The surface this binder covers is a patch of loops, strand and helix on 2-amino-4-hydroxy-6-hydroxymethyldihydropteridine pyrophosphokinase, a folate-pathway enzyme, here from Alphaproteobacteria. It mixes greasy side chains with charged ones, and the 71-residue minibinder lays two helices across it.

Target: MSAHRYLVALGSNMRVPGIGGPHAVITAALEALEEAGVAVEAVSPILSTAPIGPSQRRYANAAALVSSDLDPENLLSRAQTIERAFGRRRQGQRWRGRPLDIDLILWDGGVVLSDRLTIPHPAFRTRSFVLAPAAAIAPHWRDPFTGRTLRQLSTRLTAPRPLPRARHTNRVEAARVGP

Starting binder: SEEAELDALYEEFVELHEERAARRARRRRRGGGGHDDDDDDGITEEIFEAMVEVAEKLLRLARRMRRRRRR

Predicted starting complex, target first:
Amino acid sequence: MSAHRYLVALGSNMRVPGIGGPHAVITAALEALEEAGVAVEAVSPILSTAPIGPSQRRYANAAALVSSDLDPENLLSRAQTIERAFGRRRQGQRWRGRPLDIDLILWDGGVVLSDRLTIPHPAFRTRSFVLAPAAAIAPHWRDPFTGRTLRQLSTRLTAPRPLPRARHTNRVEAARVGP
Amino acid sequence: SEEAELDALYEEFVELHEERAARRARRRRRGGGGHDDDDDDGITEEIFEAMVEVAEKLLRLARRMRRRRRR
């Protein structure tokens, strides 16, 4: 049986009693992964963001490279157990904040498409708060759906670019849609 | 171009994933009971099969493009 390697993303936007704010939550989550038998091989710097929108919550984000004998479905279950231990609770009918969010982004075994798990994570290539930390620790890992490395994806997302038709998207202010 | 085709396929994959997730969330919101789950199960299975087909196209196209880039 061979160890599997995964790129995971960790996020927090809530203080957790007994642990602290989002940065401390991510640090504690990495320790919880190690205690659960998931070896943490590398950790990115933890990014902190200013509050955005009506939530007024700060976000902390990091990426980690981990190894485990757990296959993707079992690693997902282990991550979900850790998330629950950090007090992932409904507020009203839907989640309002996430004390801890652990996402499986990439797997060295390739693609997973199953009932409850999709790897590569479907939204990851458009999220700078995933790509930047991921590229810092695993720049040469590739997204199988694009064939590009994490460095290439991060650079393309954050690089200044001339708009091909710098048409008047700014003048579509009247087309801005409520709700 | 192959880049545009890749982007379109990836967008289709994401849309299928999100539609499937939304349908599954709707089923959980109703408590998961009763006969309404059977209709959504069939549709979400069809969406999942479509996701697999799009993913296979993505993988083939990405491999071909990587070979042509010589890297």

All structures and outcomes here are computed, with no binding measurements behind them. Each trial alters the parent, meaning the best design so far, and is compared with it.

Q: Binder E11, on the first helix, has no steady contact with the target. What does E11→D do?

A: Predicted binding is improved, and the change is carried forward. D11 forms a salt bridge with target R125, probably because the shorter side chain positions its charge better. Binder Y10 also gains a hydrogen bond to target D143, and binder V14 settles against target P122, while binder V52 loosens from target L113.

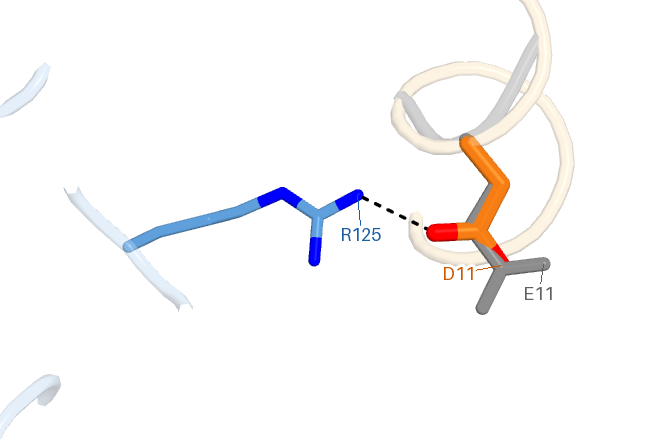
E11→D near target R125, with the old binder overlaid on the new pose, the old side chain gray, the new one orange and target residues blue. Throughout, dashed lines are the polar contacts of just the one model drawn; some don't hold up in repeat predictions, and the text doesn't count them.

Q: On the first helix, binder E3 pairs with target R148, and D11 with target R125. How does E3→D + D11→Q fare?

A: It ranks worse. D3 keeps its salt bridge, but neutral Q11 loses R125, and Y10's hydrogen bond disappears. Position 11 is the likelier cause, though the changes came together.

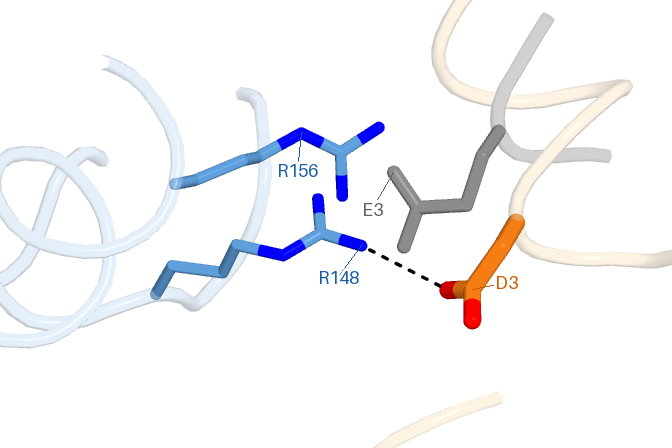
E3→D with target R148 and R156.

Q: Binder Y10 lies against target R125, D143, F145 and T146, while binder R69, on the second helix, sits near the like charge of target R148. What about Y10→H + R69→K?

A: Predicted affinity falls. H10 hydrogen-bonds to R125 and still touches F145, but gives up D143 and T146, and D11's salt bridge goes too. K69 makes no lasting contact. The smaller ring at position 10 plausibly fills the site less well.

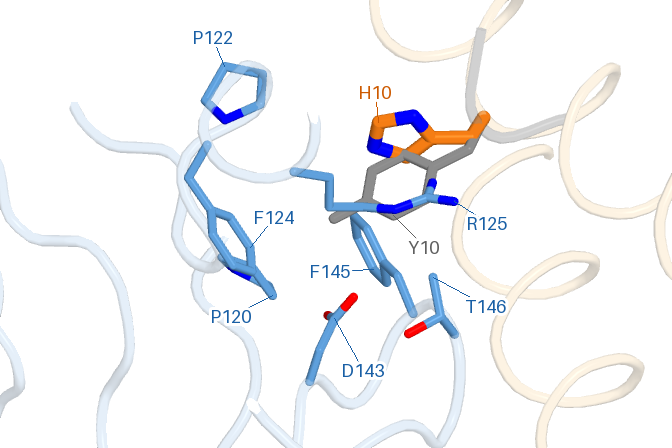
Y10→H amid target residues including R125, D143, F145 and T146.

Q: Binder V14, on the first helix, rests on target P122. What happens with V14→Y?

A: The design ranks worse. Y14 touches both P122 and A123 of the target, and binder V52 regains target L113. These added contacts do not explain the decline.

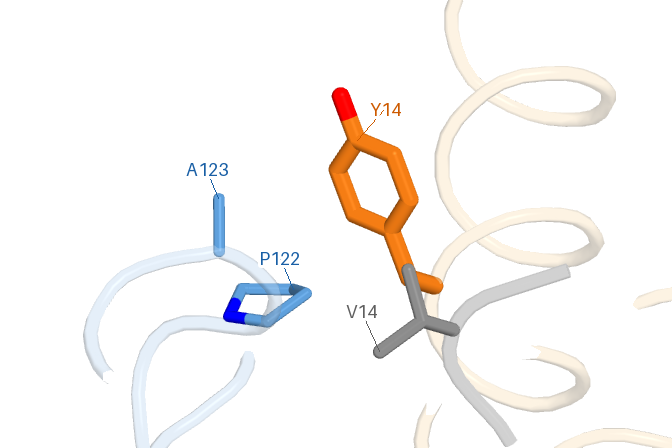
V14→Y with target P122 and A123.

Q: One turn along, binder H17 also leans on target P122. What follows from H17→K?

A: Predicted binding is greatly reduced, and the binder can no longer be placed reliably. A flexible, charged lysine may be a poor substitute for a flat ring against proline.

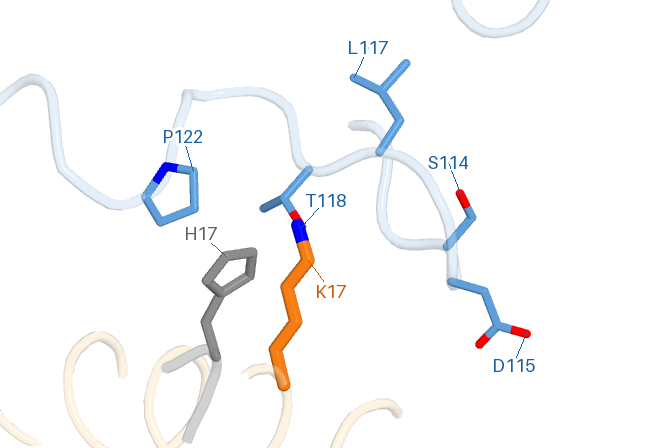
H17→K near target D115, T118 and P122.

Q: Binder E53, on the second helix, makes no regular contact with the target. What does E53→Y bring?

A: Predicted binding is essentially unchanged, so the parent stays. Tyrosine finds no partner either, suggesting that this position lies outside the interface.

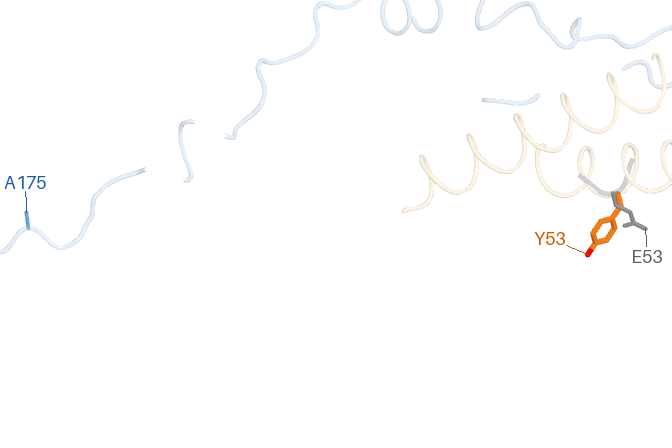
E53→Y with target A175.

Q: Binder A55, on the second helix, sits against target F145. How does A55→S compare?

A: It ranks about level and is not kept. Serine still touches F145, and is probably small enough to fit much as alanine does.

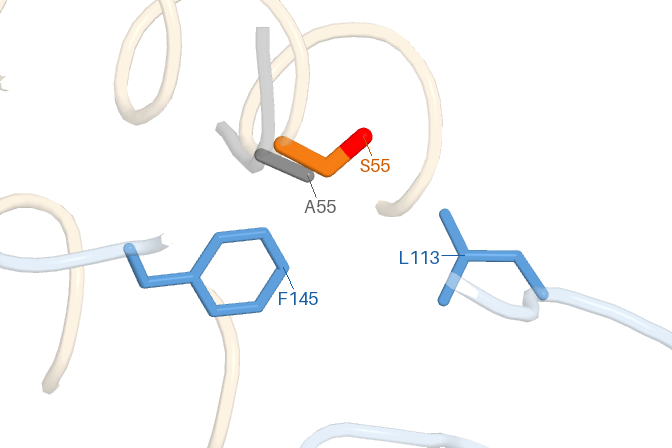
A55→S with target L113 and F145.

Q: Binder D11 forms a salt bridge with target R125. What is the effect of D11→S?

A: Predicted affinity falls. As with glutamine, both the bridge and binder Y10's hydrogen bond to target D143 vanish. With glutamate also failing to engage R125, the site appears to favor short length and negative charge together.

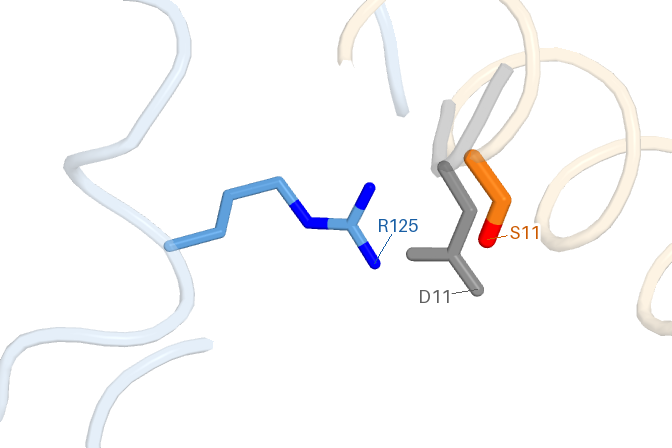
D11→S with target R125.

Q: Binder Y10 hydrogen-bonds to target D143 and shares target T146 with binder A62, on the second helix. What comes of Y10→F + A62→I?

A: The pair ranks far worse, with no dependable binding pose. Phenylalanine lacks tyrosine's hydroxyl, and branched isoleucine may crowd the loop around T146. Either or both could be responsible.

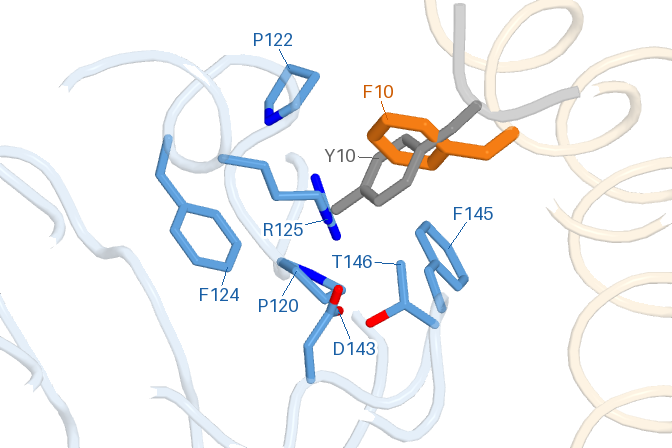
Y10→F amid target residues including R125, D143, F145 and T146.

Q: Binder L9, on the first helix, has no consistent target contact. What about L9→M?

A: The ranking barely moves, and L9 stays. Methionine, similarly greasy, does not engage the target either.

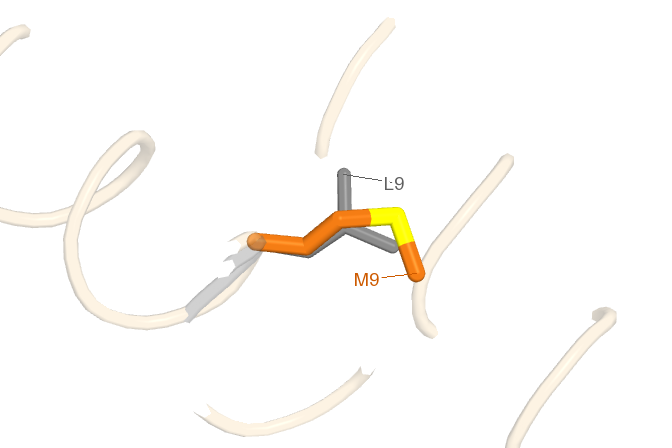
L9→M, with the old binder overlaid on the new pose and no target residue close enough to draw.

Q: Binder Y10 and L58 meet target F145 from different helices. How does Y10→H + L58→D turn out?

A: Predicted binding is sharply reduced, and the pose becomes uncertain. The earlier design with H10 kept its pose, which casts suspicion on D58: burying a carboxylate against a nonpolar ring is usually costly. Its effect is not isolated, however.

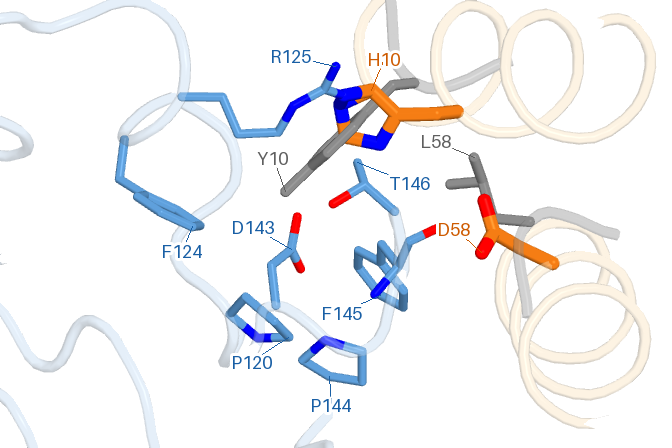
Y10→H and L58→D around target R125, D143, F145 and T146.

Q: On the second helix, binder V52 grazes target L113, and A62 rests on target T146. What does V52→K + A62→N do?

A: Predicted affinity rises, and this design becomes the parent. K52 still only brushes L113, whereas N62 touches target F145 and T146 and hydrogen-bonds to the backbone of P144. Elsewhere, binder D7 gains a salt bridge with target R148, binder R69 no longer sits near that like charge, and binder L59 loses P144. An amide suits exposed loop backbone, making N62 the likelier contributor, though neither change is tried alone.

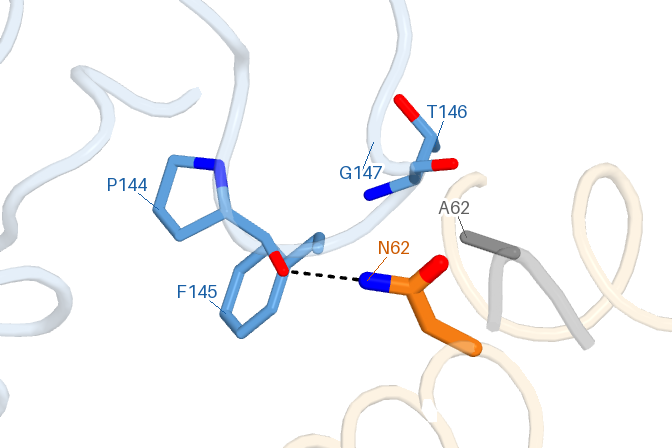
A62→N beside target P144, F145, T146 and G147.

Q: Binder L58 presses against target F145. What happens with L58→M?

A: Predicted binding is about the same, and the parent stands. Methionine keeps the contact, presumably supplying a comparable nonpolar surface.

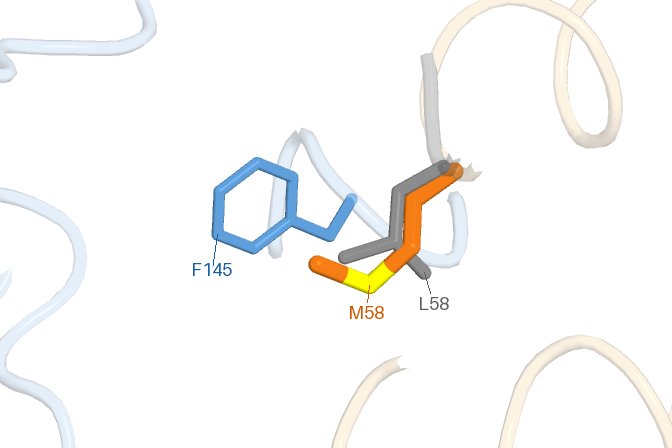
L58→M with target F145.

Q: On the second helix, binder E49 has no steady partner, while A55 touches target F145. How does E49→Q + A55→S fare?

A: It ranks alongside the parent and is set aside. Q49 stays clear of the target and S55 keeps F145, so the contacts at both positions are much as before.

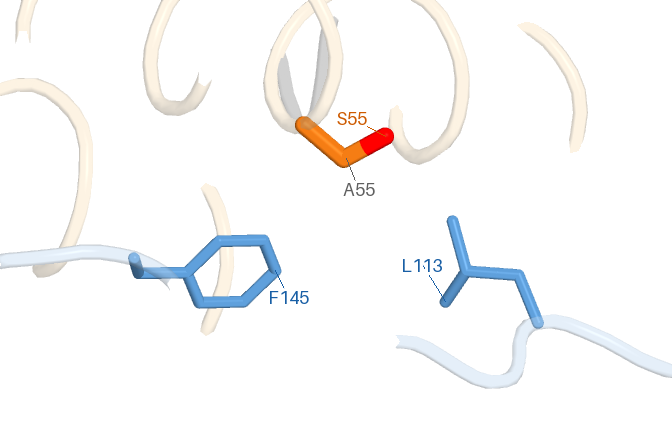
A55→S with target L113 and F145.

Q: Binder R24, on the first helix, holds target D115 by a salt bridge and a backbone hydrogen bond. Binder T44, on the second, has no regular contact. What about R24→K + T44→K?

A: Predicted affinity holds roughly steady, and neither change is kept. K24 retains the hydrogen bond but loses the bridge, and K44 finds no partner. Binder R20, which also pairs with D115, may make that bridge dispensable.

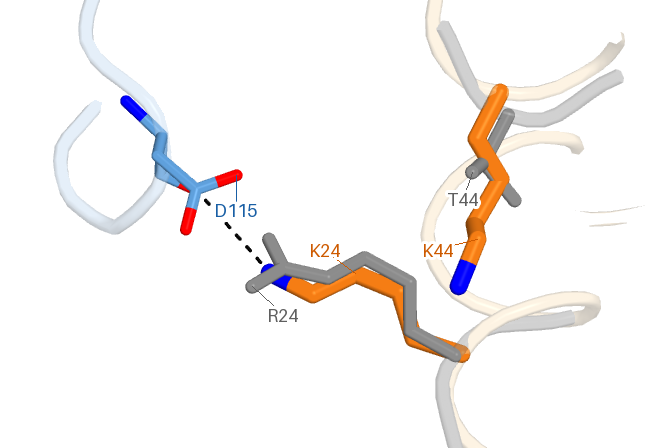
R24→K and T44→K, with target D115.

Q: Binder V54, on the second helix, has no stable target contact, while L58 meets target F145. What results from V54→T + L58→M?

A: Predicted binding is effectively unchanged, so the parent remains. T54 does not engage the target, and M58 again preserves the contact with F145.

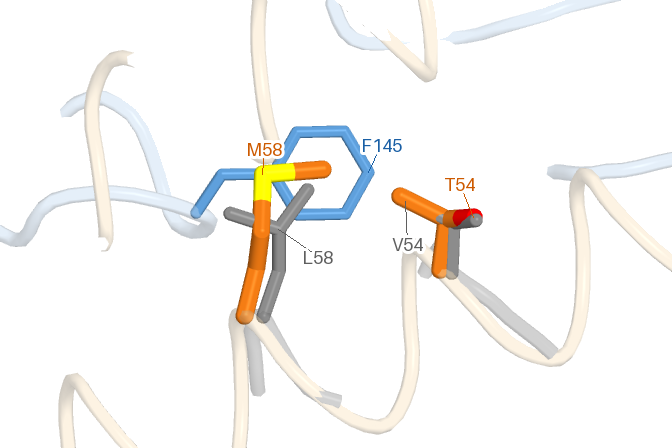
V54→T and L58→M, with target F145.

Q: Binder A55 touches target F145. What does A55→S do alone, in a parent carrying K52 and N62?

A: Once more the ranking is about the same, and alanine stays. Serine keeps the contact, and its hydroxyl seems to add little.

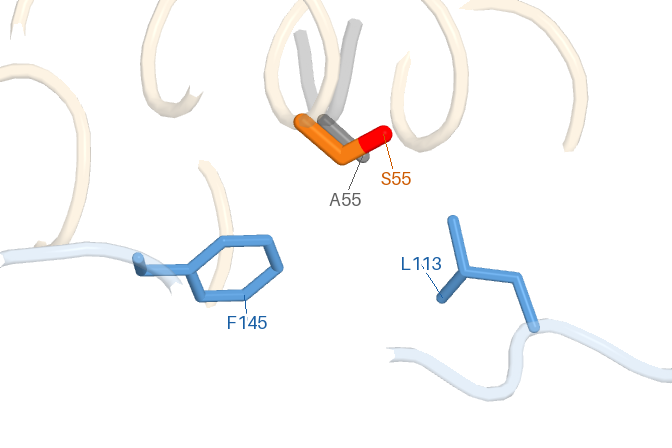
A55→S beside target L113 and F145.

The best design overall carries E11→D + V52→K + A62→N. It ranks far better than the start, and its interface is predicted with confidence.

Final binder: SEEAELDALYDEFVELHEERAARRARRRRRGGGGHDDDDDDGITEEIFEAMKEVAEKLLRLNRRMRRRRRR

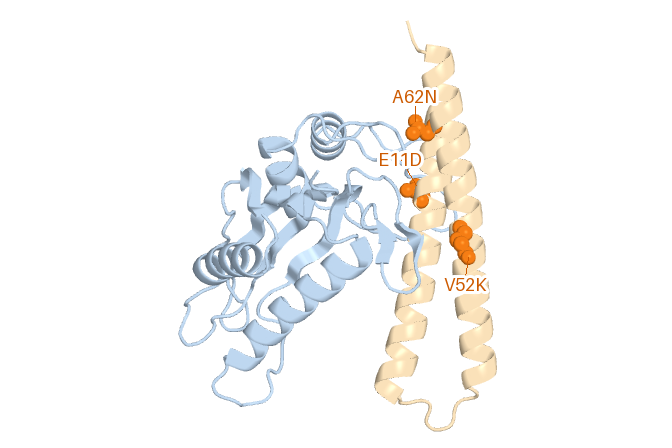
The whole final complex, with the target pale blue, the binder pale orange and side chains that differ from the start as orange spheres.

For this target, the predictions favor a mostly nonpolar cradle around its F145, built from binder Y10, F13, A55, L58 and L59. Position 55 accepts alanine or serine, and 58 leucine or methionine. Binder F13 and F48 cover target L113, while H17 lies against target T118 and P122. Tyrosine is the favored residue at binder position 10, where it both packs and hydrogen-bonds to target D143.

Around that core, the predictions favor matched polar groups: aspartate at binder position 11 for target R125, acids at 3 and 7 for target R148 (with D7 also reaching R156), and basic residues at 20 and 24 for target D115. Asparagine at binder position 62 probably helps by bonding to the loop backbone.

The binder changes to avoid are lysine at 17, tyrosine at 14 and loss of the charge at 11. Replacing Y10, putting aspartate at 58 or putting isoleucine at 62 also looks risky, though each appears only in combination. The substitutions tried at binder positions 9, 44, 49, 53 and 54, which make no steady target contact, bring no predicted gain.